# Tuning a minibinder against bacterial peptide deformylase

The target is bacterial peptide deformylase: MRHKEIRVFPDPVLREKAQEVKRFDEGIREVIQRMRRIMQEAEGIGLAAPQIGILQRIIVGDTGEERVAIVNPEILQAEGEDVMEEGCLSIPGVYIEIRRPTWIKVRGIDENGDEREWEIEGLLARVVQHEIDHLNGTLIVDYLSAREYMRFQREYDRLMKDEES

The starting binder is: SFLTEEDKIIAAIDDFLEKNKDFLLKHAPRIFFKRVKQKNEEIDFDSKVKLFLILLDHFNYYKKLEAQ

The predicted pose of the binder on its target:
Amino acid sequence: MRHKEIRVFPDPVLREKAQEVKRFDEGIREVIQRMRRIMQEAEGIGLAAPQIGILQRIIVGDTGEERVAIVNPEILQAEGEDVMEEGCLSIPGVYIEIRRPTWIKVRGIDENGDEREWEIEGLLARVVQHEIDHLNGTLIVDYLSAREYMRFQREYDRLMKDEES
Amino acid sequence: SFLTEEDKIIAAIDDFLEKNKDFLLKHAPRIFFKRVKQKNEEIDFDSKVKLFLILLDHFNYYKKLEAQ
């Protein structure tokens, strides 16, 4: 259920703003490969570096049909909208309906160290937006109203105590 | 003067933040600063409460560590 390398709510690292990667090097490639391994082992389709305690602007996504790794991702354009239920490896057992653009244009550095732009749509677009939120300390539960957030906190505390026993 | 229920909630929140200022600045300075800025802006009640709840998560996290 829980991967031991993944930080879980309410770990404060999940609320920090990740720092821009100044230099793409072999160390960054190693972080990307570690993130992909952890994502696969946890059976996730997206992961951001803060979720494993690395406060760098690095994300990965893998929907099974498409995969991406982006360093210093920046959304340049976003269009469309759809509502879908999202889970998060860092908030086990919690699913939130979130309205997001269905198409995005993203700039960043790819896993080869080359600057490029991606035009992404559908599920991968949603995944990339979810992971970029993590880089800014935003979690899916932030899309809840304050009252819903309080209800989530009570339910989550109960879920986590049950797992400890 | 007459206070609404929301005004009473915000006042209680602000009292908590002031009483725990040093602790929150030590452990959650970025989020504490963000909440202080939001307090000075005209934003809705829901948004003010949500940032407080995030700060409370940090407060409880570090208080739990002190108790161990």

All structures and outcomes here come from a structural model, so treat them as likely predictions that no experiment has checked.

## Design 1: V49S+K50Y

V49S+K50Y makes predicted binding much weaker. In the starting binder's third helix, V49 rests against target A146, while K50 hydrogen-bonds to the target backbone at D142 and L144. With the changes, the model cannot place the binder reliably. Serine offers less nonpolar surface, and tyrosine probably cannot reach those carbonyls as lysine does. The starting sequence remains the working design.

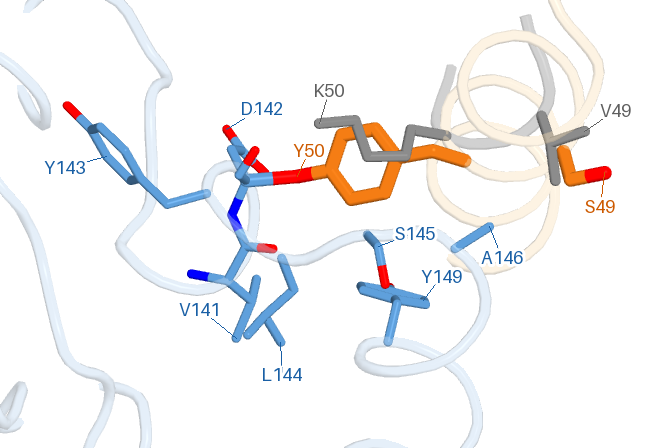
V49S+K50Y, with old side chains in gray, new ones in orange, and target residues including D142, L144 and A146 in blue. Only one of the repeated predictions is pictured each time, with dashes for its possible hydrogen bonds; the text counts only contacts that most of the models share.

## Design 2: A11L+H58V

With A11L+H58V, predicted binding is stronger, and both changes carry forward. Binder position 11, in the first helix, has no lasting target contact before or after. In the third helix, H58 lies against target P12 and R15; valine keeps the R15 contact, and binder I54 now also meets target Y149. A compact nonpolar residue may help the helix settle, although leucine could also contribute through the fold.

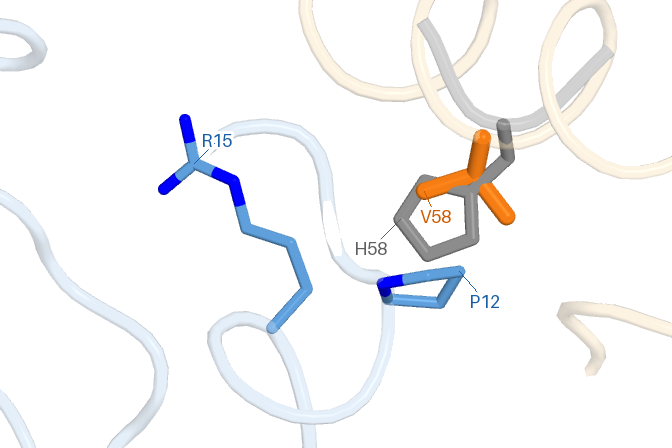
H58V beside target P12 and R15.

## Design 3: R30D+D57T

R30D+D57T weakens predicted binding and is dropped. Binder R30, in the second helix, hydrogen-bonds to the backbone of target R15 and touches K17; aspartate bonds to the K17 backbone instead. In the third helix, threonine preserves D57's hydrogen bonds to target Y149 and Q153 and adds contact with target F9. So little is lost that the contacts do not explain the decline.

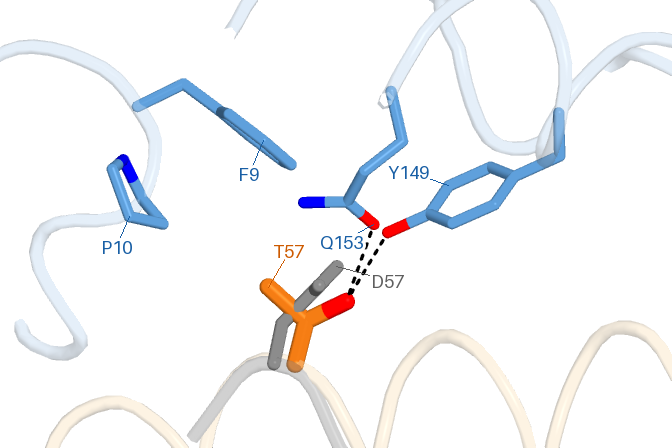
D57T with target F9, P10, Y149 and Q153.

## Design 4: S1N+F33N

Predicted binding strengthens with S1N+F33N, which becomes part of the working design. Neither the binder's N-terminal residue nor position 33 in the second helix consistently touches the target, in either version. Elsewhere, binder V58 loses its contact with target R15. None of this accounts for the gain, which may come indirectly through the binder's own structure.

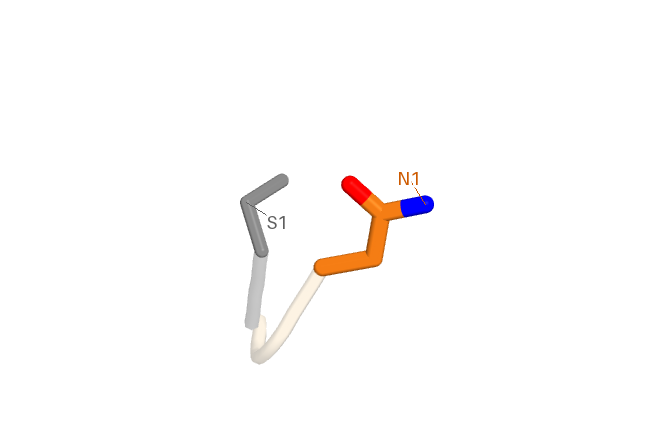
S1N, with no target residue near enough to draw.

## Design 5: D46L+L53I

D46L+L53I gives far weaker predicted binding and is discarded. In the third helix, D46 sits against target S145 and A146, hydrogen-bonding to the latter's backbone, while L53 nestles among target A146, Y149 and M150. No dependable bound arrangement survives the changes. Leucine's side chain cannot hydrogen-bond, and isoleucine branches closer to the backbone than leucine, so lost polarity or altered shape could be responsible.

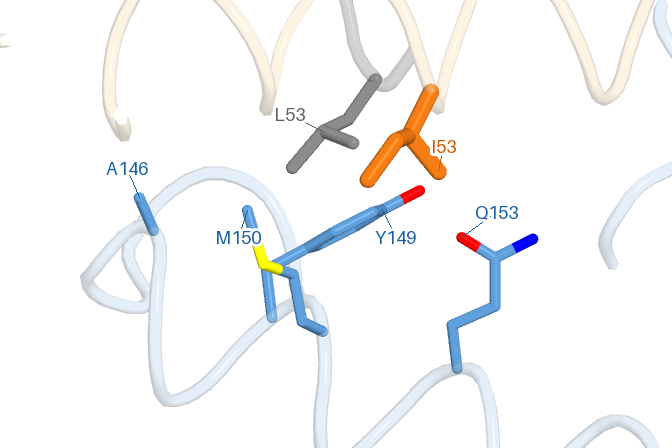
L53I among target A146, Y149, M150 and Q153.

## Design 6: D46E+L53R

For D46E+L53R, predicted binding is much weaker, so binder D46 and L53 stay. Their contacts around target A146 give way to an uncertain docking position. Glutamate preserves the charge but adds length, which may spoil a close fit. Arginine brings a charge to the largely nonpolar patch formed by target A146, Y149 and M150, where shedding its water would probably be costly.

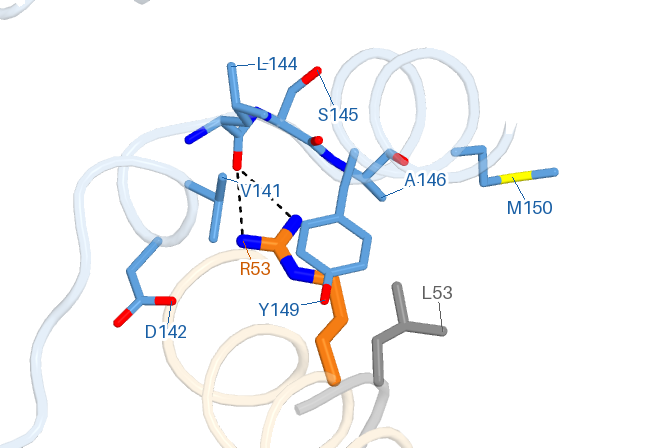
L53R with target residues including D142, A146, Y149 and M150.

## Design 7: R30Q+Y61R

R30Q+Y61R sharply weakens predicted binding and is not kept. In the working design, R30 bonds to the backbone of target R15, and Y61, late in the third helix, covers target P10, D11 and P12. The altered complex is too uncertain to read. Aromatic rings often stack well on proline, so losing tyrosine is a plausible cause, though glutamine's shorter reach and lack of charge may also matter.

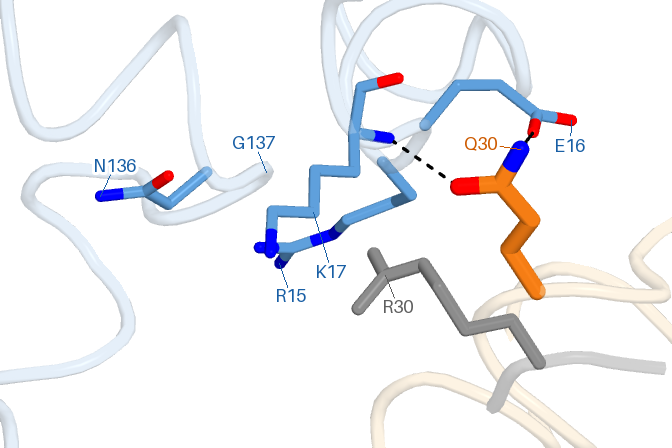
R30Q near target R15, E16, K17, N136 and G137.

## Design 8: R30L+I54Y

Predicted binding is far weaker with R30L+I54Y, leaving the working design unchanged. Leucine cannot reproduce arginine's hydrogen bond to the target R15 backbone. Binder I54, midway along the third helix, fits against target R15 and Y149, where tyrosine may be the wrong shape. Since the model finds no convincing placement for this design, that reading rests on the old contacts.

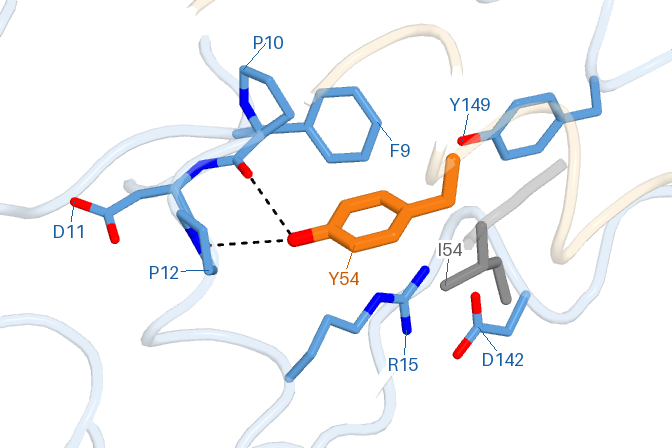
I54Y with target residues including P12, R15, D142 and Y149.

## Design 9: K50Q+I54L

K50Q+I54L leaves predicted binding much weaker, and neither change is retained. The new interface cannot be modelled with confidence. Glutamine can donate hydrogen bonds, but lacks the length and positive charge that binder K50 presents to the backbone of target D142 and L144. Leucine matches I54 in size but branches differently, possibly disturbing the fit against target R15 and Y149.

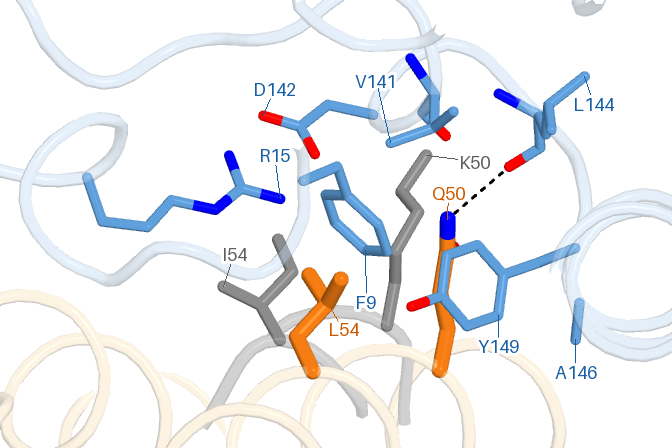
K50Q+I54L with target residues including R15, D142, L144 and Y149.

## Design 10: K34D+V36S

K34D+V36S yields stronger predicted binding, and both second-helix changes are adopted. Neither old residue has a persistent target contact. Afterwards, D34 just grazes target K17, and S36 still has none. Swapping a positive charge for a negative one near that lysine may help.

Their neighbors change more. Binder I31 gains contact with target P12 and E16, while R35 approaches the similarly charged target R15. Binder R30 gives up target R15 and K17 and now forms a salt bridge with E16, and binder I54 loses target Y149. This suggests that the helix settles differently, though neither change can be credited alone.

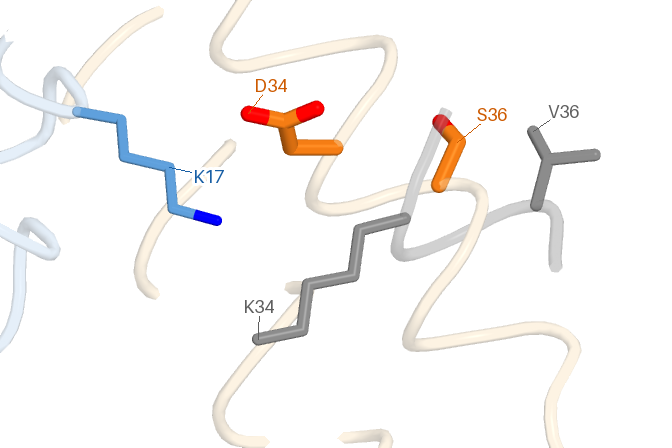
K34D+V36S with target K17.

## Design 11: R30E+R35Y

With R30E+R35Y, predicted binding becomes weaker, so both arginines remain. Glutamate at binder position 30 replaces the salt bridge to target E16 with a likely repulsion between acids. Tyrosine at 35 removes the positive charge near target R15, but also loses R35's hydrogen bond to the target G137 backbone and finds no lasting partner. Binder I54 regains target Y149, evidently without making up the difference.

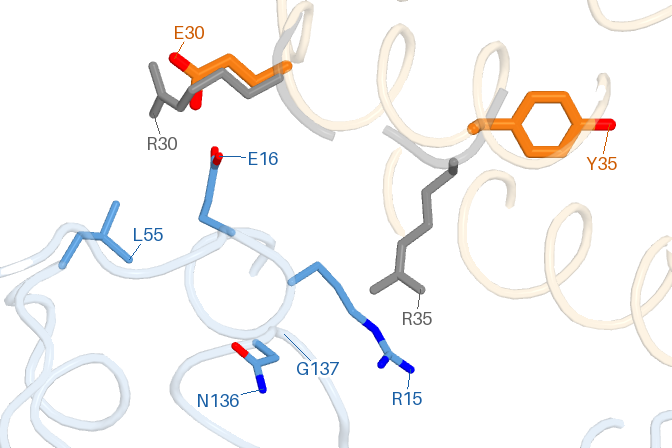
R30E+R35Y with target residues including R15, E16 and G137.

## Design 12: R35K+I54F

R35K+I54F produces much weaker predicted binding and is set aside. The binder no longer has a well-defined place on the target. Lysine keeps the positive charge that sits awkwardly near target R15, yet may miss arginine's bond to target G137. Phenylalanine puts a rigid ring where I54 leans on target R15, again suggesting that shape matters at this position.

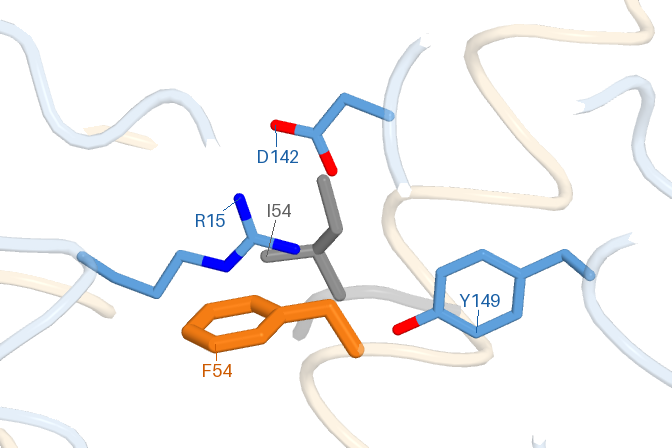
I54F beside target R15, D142 and Y149.

## Design 13: K39R+L51I

Predicted binding is stronger after K39R+L51I, so the working design takes both changes. Position 39 is in the binder's second helix and 51 in its third, and neither engages the target steadily before or after. These conservative swaps might adjust how the helices sit together, but the contacts offer no explanation.

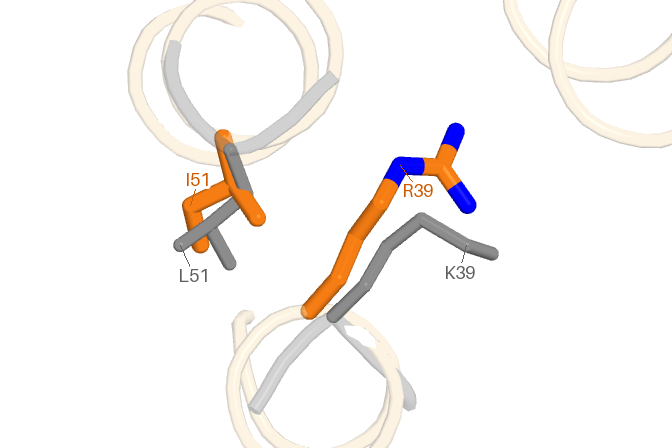
K39R+L51I, with no target residue within drawing range.

## Design 14: I31V+I54M

I31V+I54M results in weaker predicted binding, and both isoleucines stay. Binder I31 spans target P12, R15 and E16, whereas the shorter valine no longer reaches P12. Methionine at 54 still touches target R15, and binder R35 gains a hydrogen bond to that residue's backbone. The lost proline contact, or the cost of ordering a flexible methionine, may outweigh that bond.

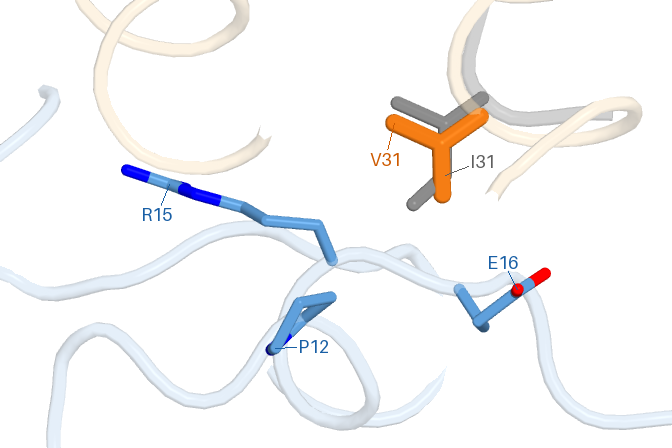
I31V against target P12, R15 and E16.

## Design 15: V58Y+Y62V

V58Y+Y62V greatly weakens predicted binding and is dropped. In the working design, V58 and Y62 sit a turn apart on the third helix, both touching target P12. Exchanging them leaves no trustworthy model of the complex. The composition is identical, so placement presumably matters: tyrosine may crowd position 58, while valine may fall short from position 62.

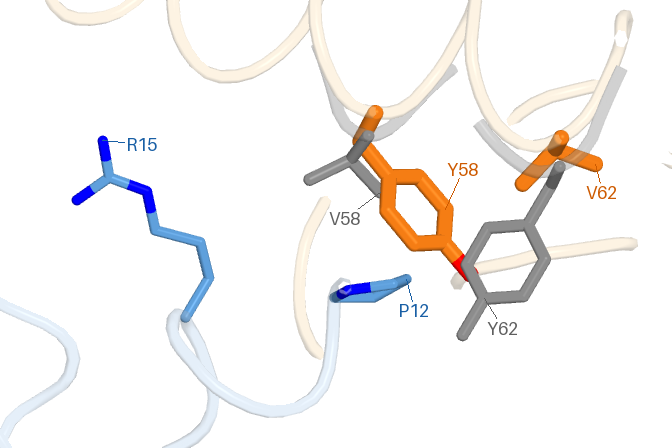
V58Y+Y62V around target P12 and R15.

## Design 16: R35T+D46F

Under R35T+D46F, predicted binding is far weaker, and the working design stands. Binder R35 and D46 hydrogen-bond to the target backbone at G137 and A146, respectively; with both replaced, the binding geometry is unresolved. Threonine is probably too short to stand in for arginine, and phenylalanine puts a bulky nonpolar ring in place of a small acid.

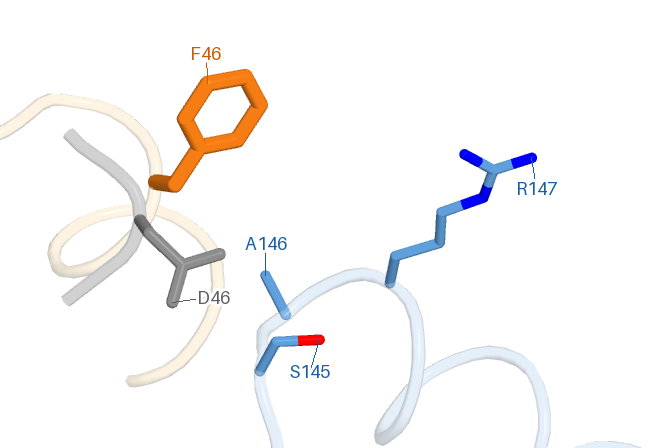
D46F next to target S145, A146 and R147.

## Design 17: R30I+L53N

R30I+L53N makes predicted binding much weaker and is not carried forward. Isoleucine at binder position 30 only brushes target E16, losing the salt bridge. Asparagine at 53 still meets target Y149 but loses A146 and M150. Both losses could contribute, and the latter fits the idea that this patch prefers leucine's shape and nonpolar surface.

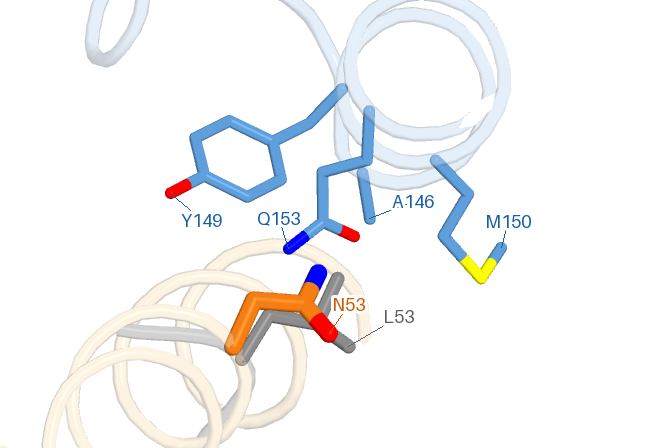
L53N with target A146, Y149, M150 and Q153.

## The resulting binder

Design 13 is the best overall, with much stronger predicted binding than the start and a confidently modelled interface. It carries S1N+A11L+F33N+K34D+V36S+K39R+L51I+H58V.

Its sequence is: NFLTEEDKIILAIDDFLEKNKDFLLKHAPRIFNDRSKQRNEEIDFDSKVKIFLILLDVFNYYKKLEAQ

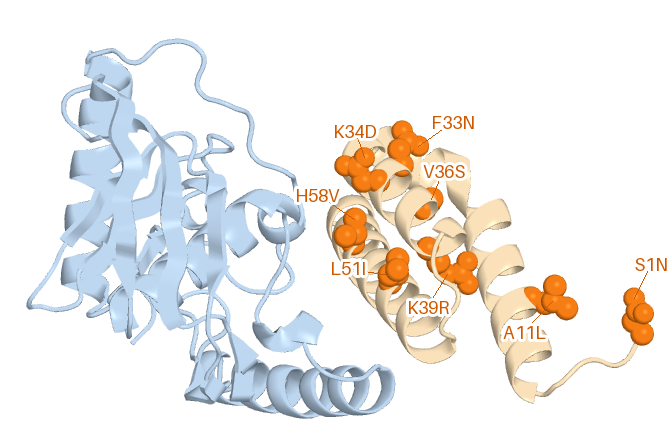
The whole final complex, with the target in pale blue, the binder in pale orange, and side chains that differ from the start as orange spheres.

## What this target wants

The predictions favor a third helix that combines polar anchors with closely fitted nonpolar residues. A short acid, D46, bonds to the backbone of target A146, and a long amine, K50, reaches that of target D142 and L144. Binder D57 hydrogen-bonds to target Y149 and Q153, as threonine also can. Binder V49 and L53 cover target A146, with L53 extending to Y149 and M150, while binder I54 rests on target R15. A small V58 and aromatic Y61 and Y62 gather around target P12.

On the second helix, the model prefers arginine at 30 for target E16, isoleucine at 31 for target P12, R15 and E16, and arginine at 35 for the target G137 backbone, despite the like charge nearby.

The predictions argue against replacing binder D46 or K50, putting polar residues at 53, acids at 30, or large aromatics at 54 or 58, and assuming that leucine and isoleucine are interchangeable at the interface. Because every design pairs two changes, these single-position preferences remain inferences. Apart from H58V, the retained changes lie at positions with little or no target contact, so the predictions favor preserving the central contacts and adjusting the residues around them.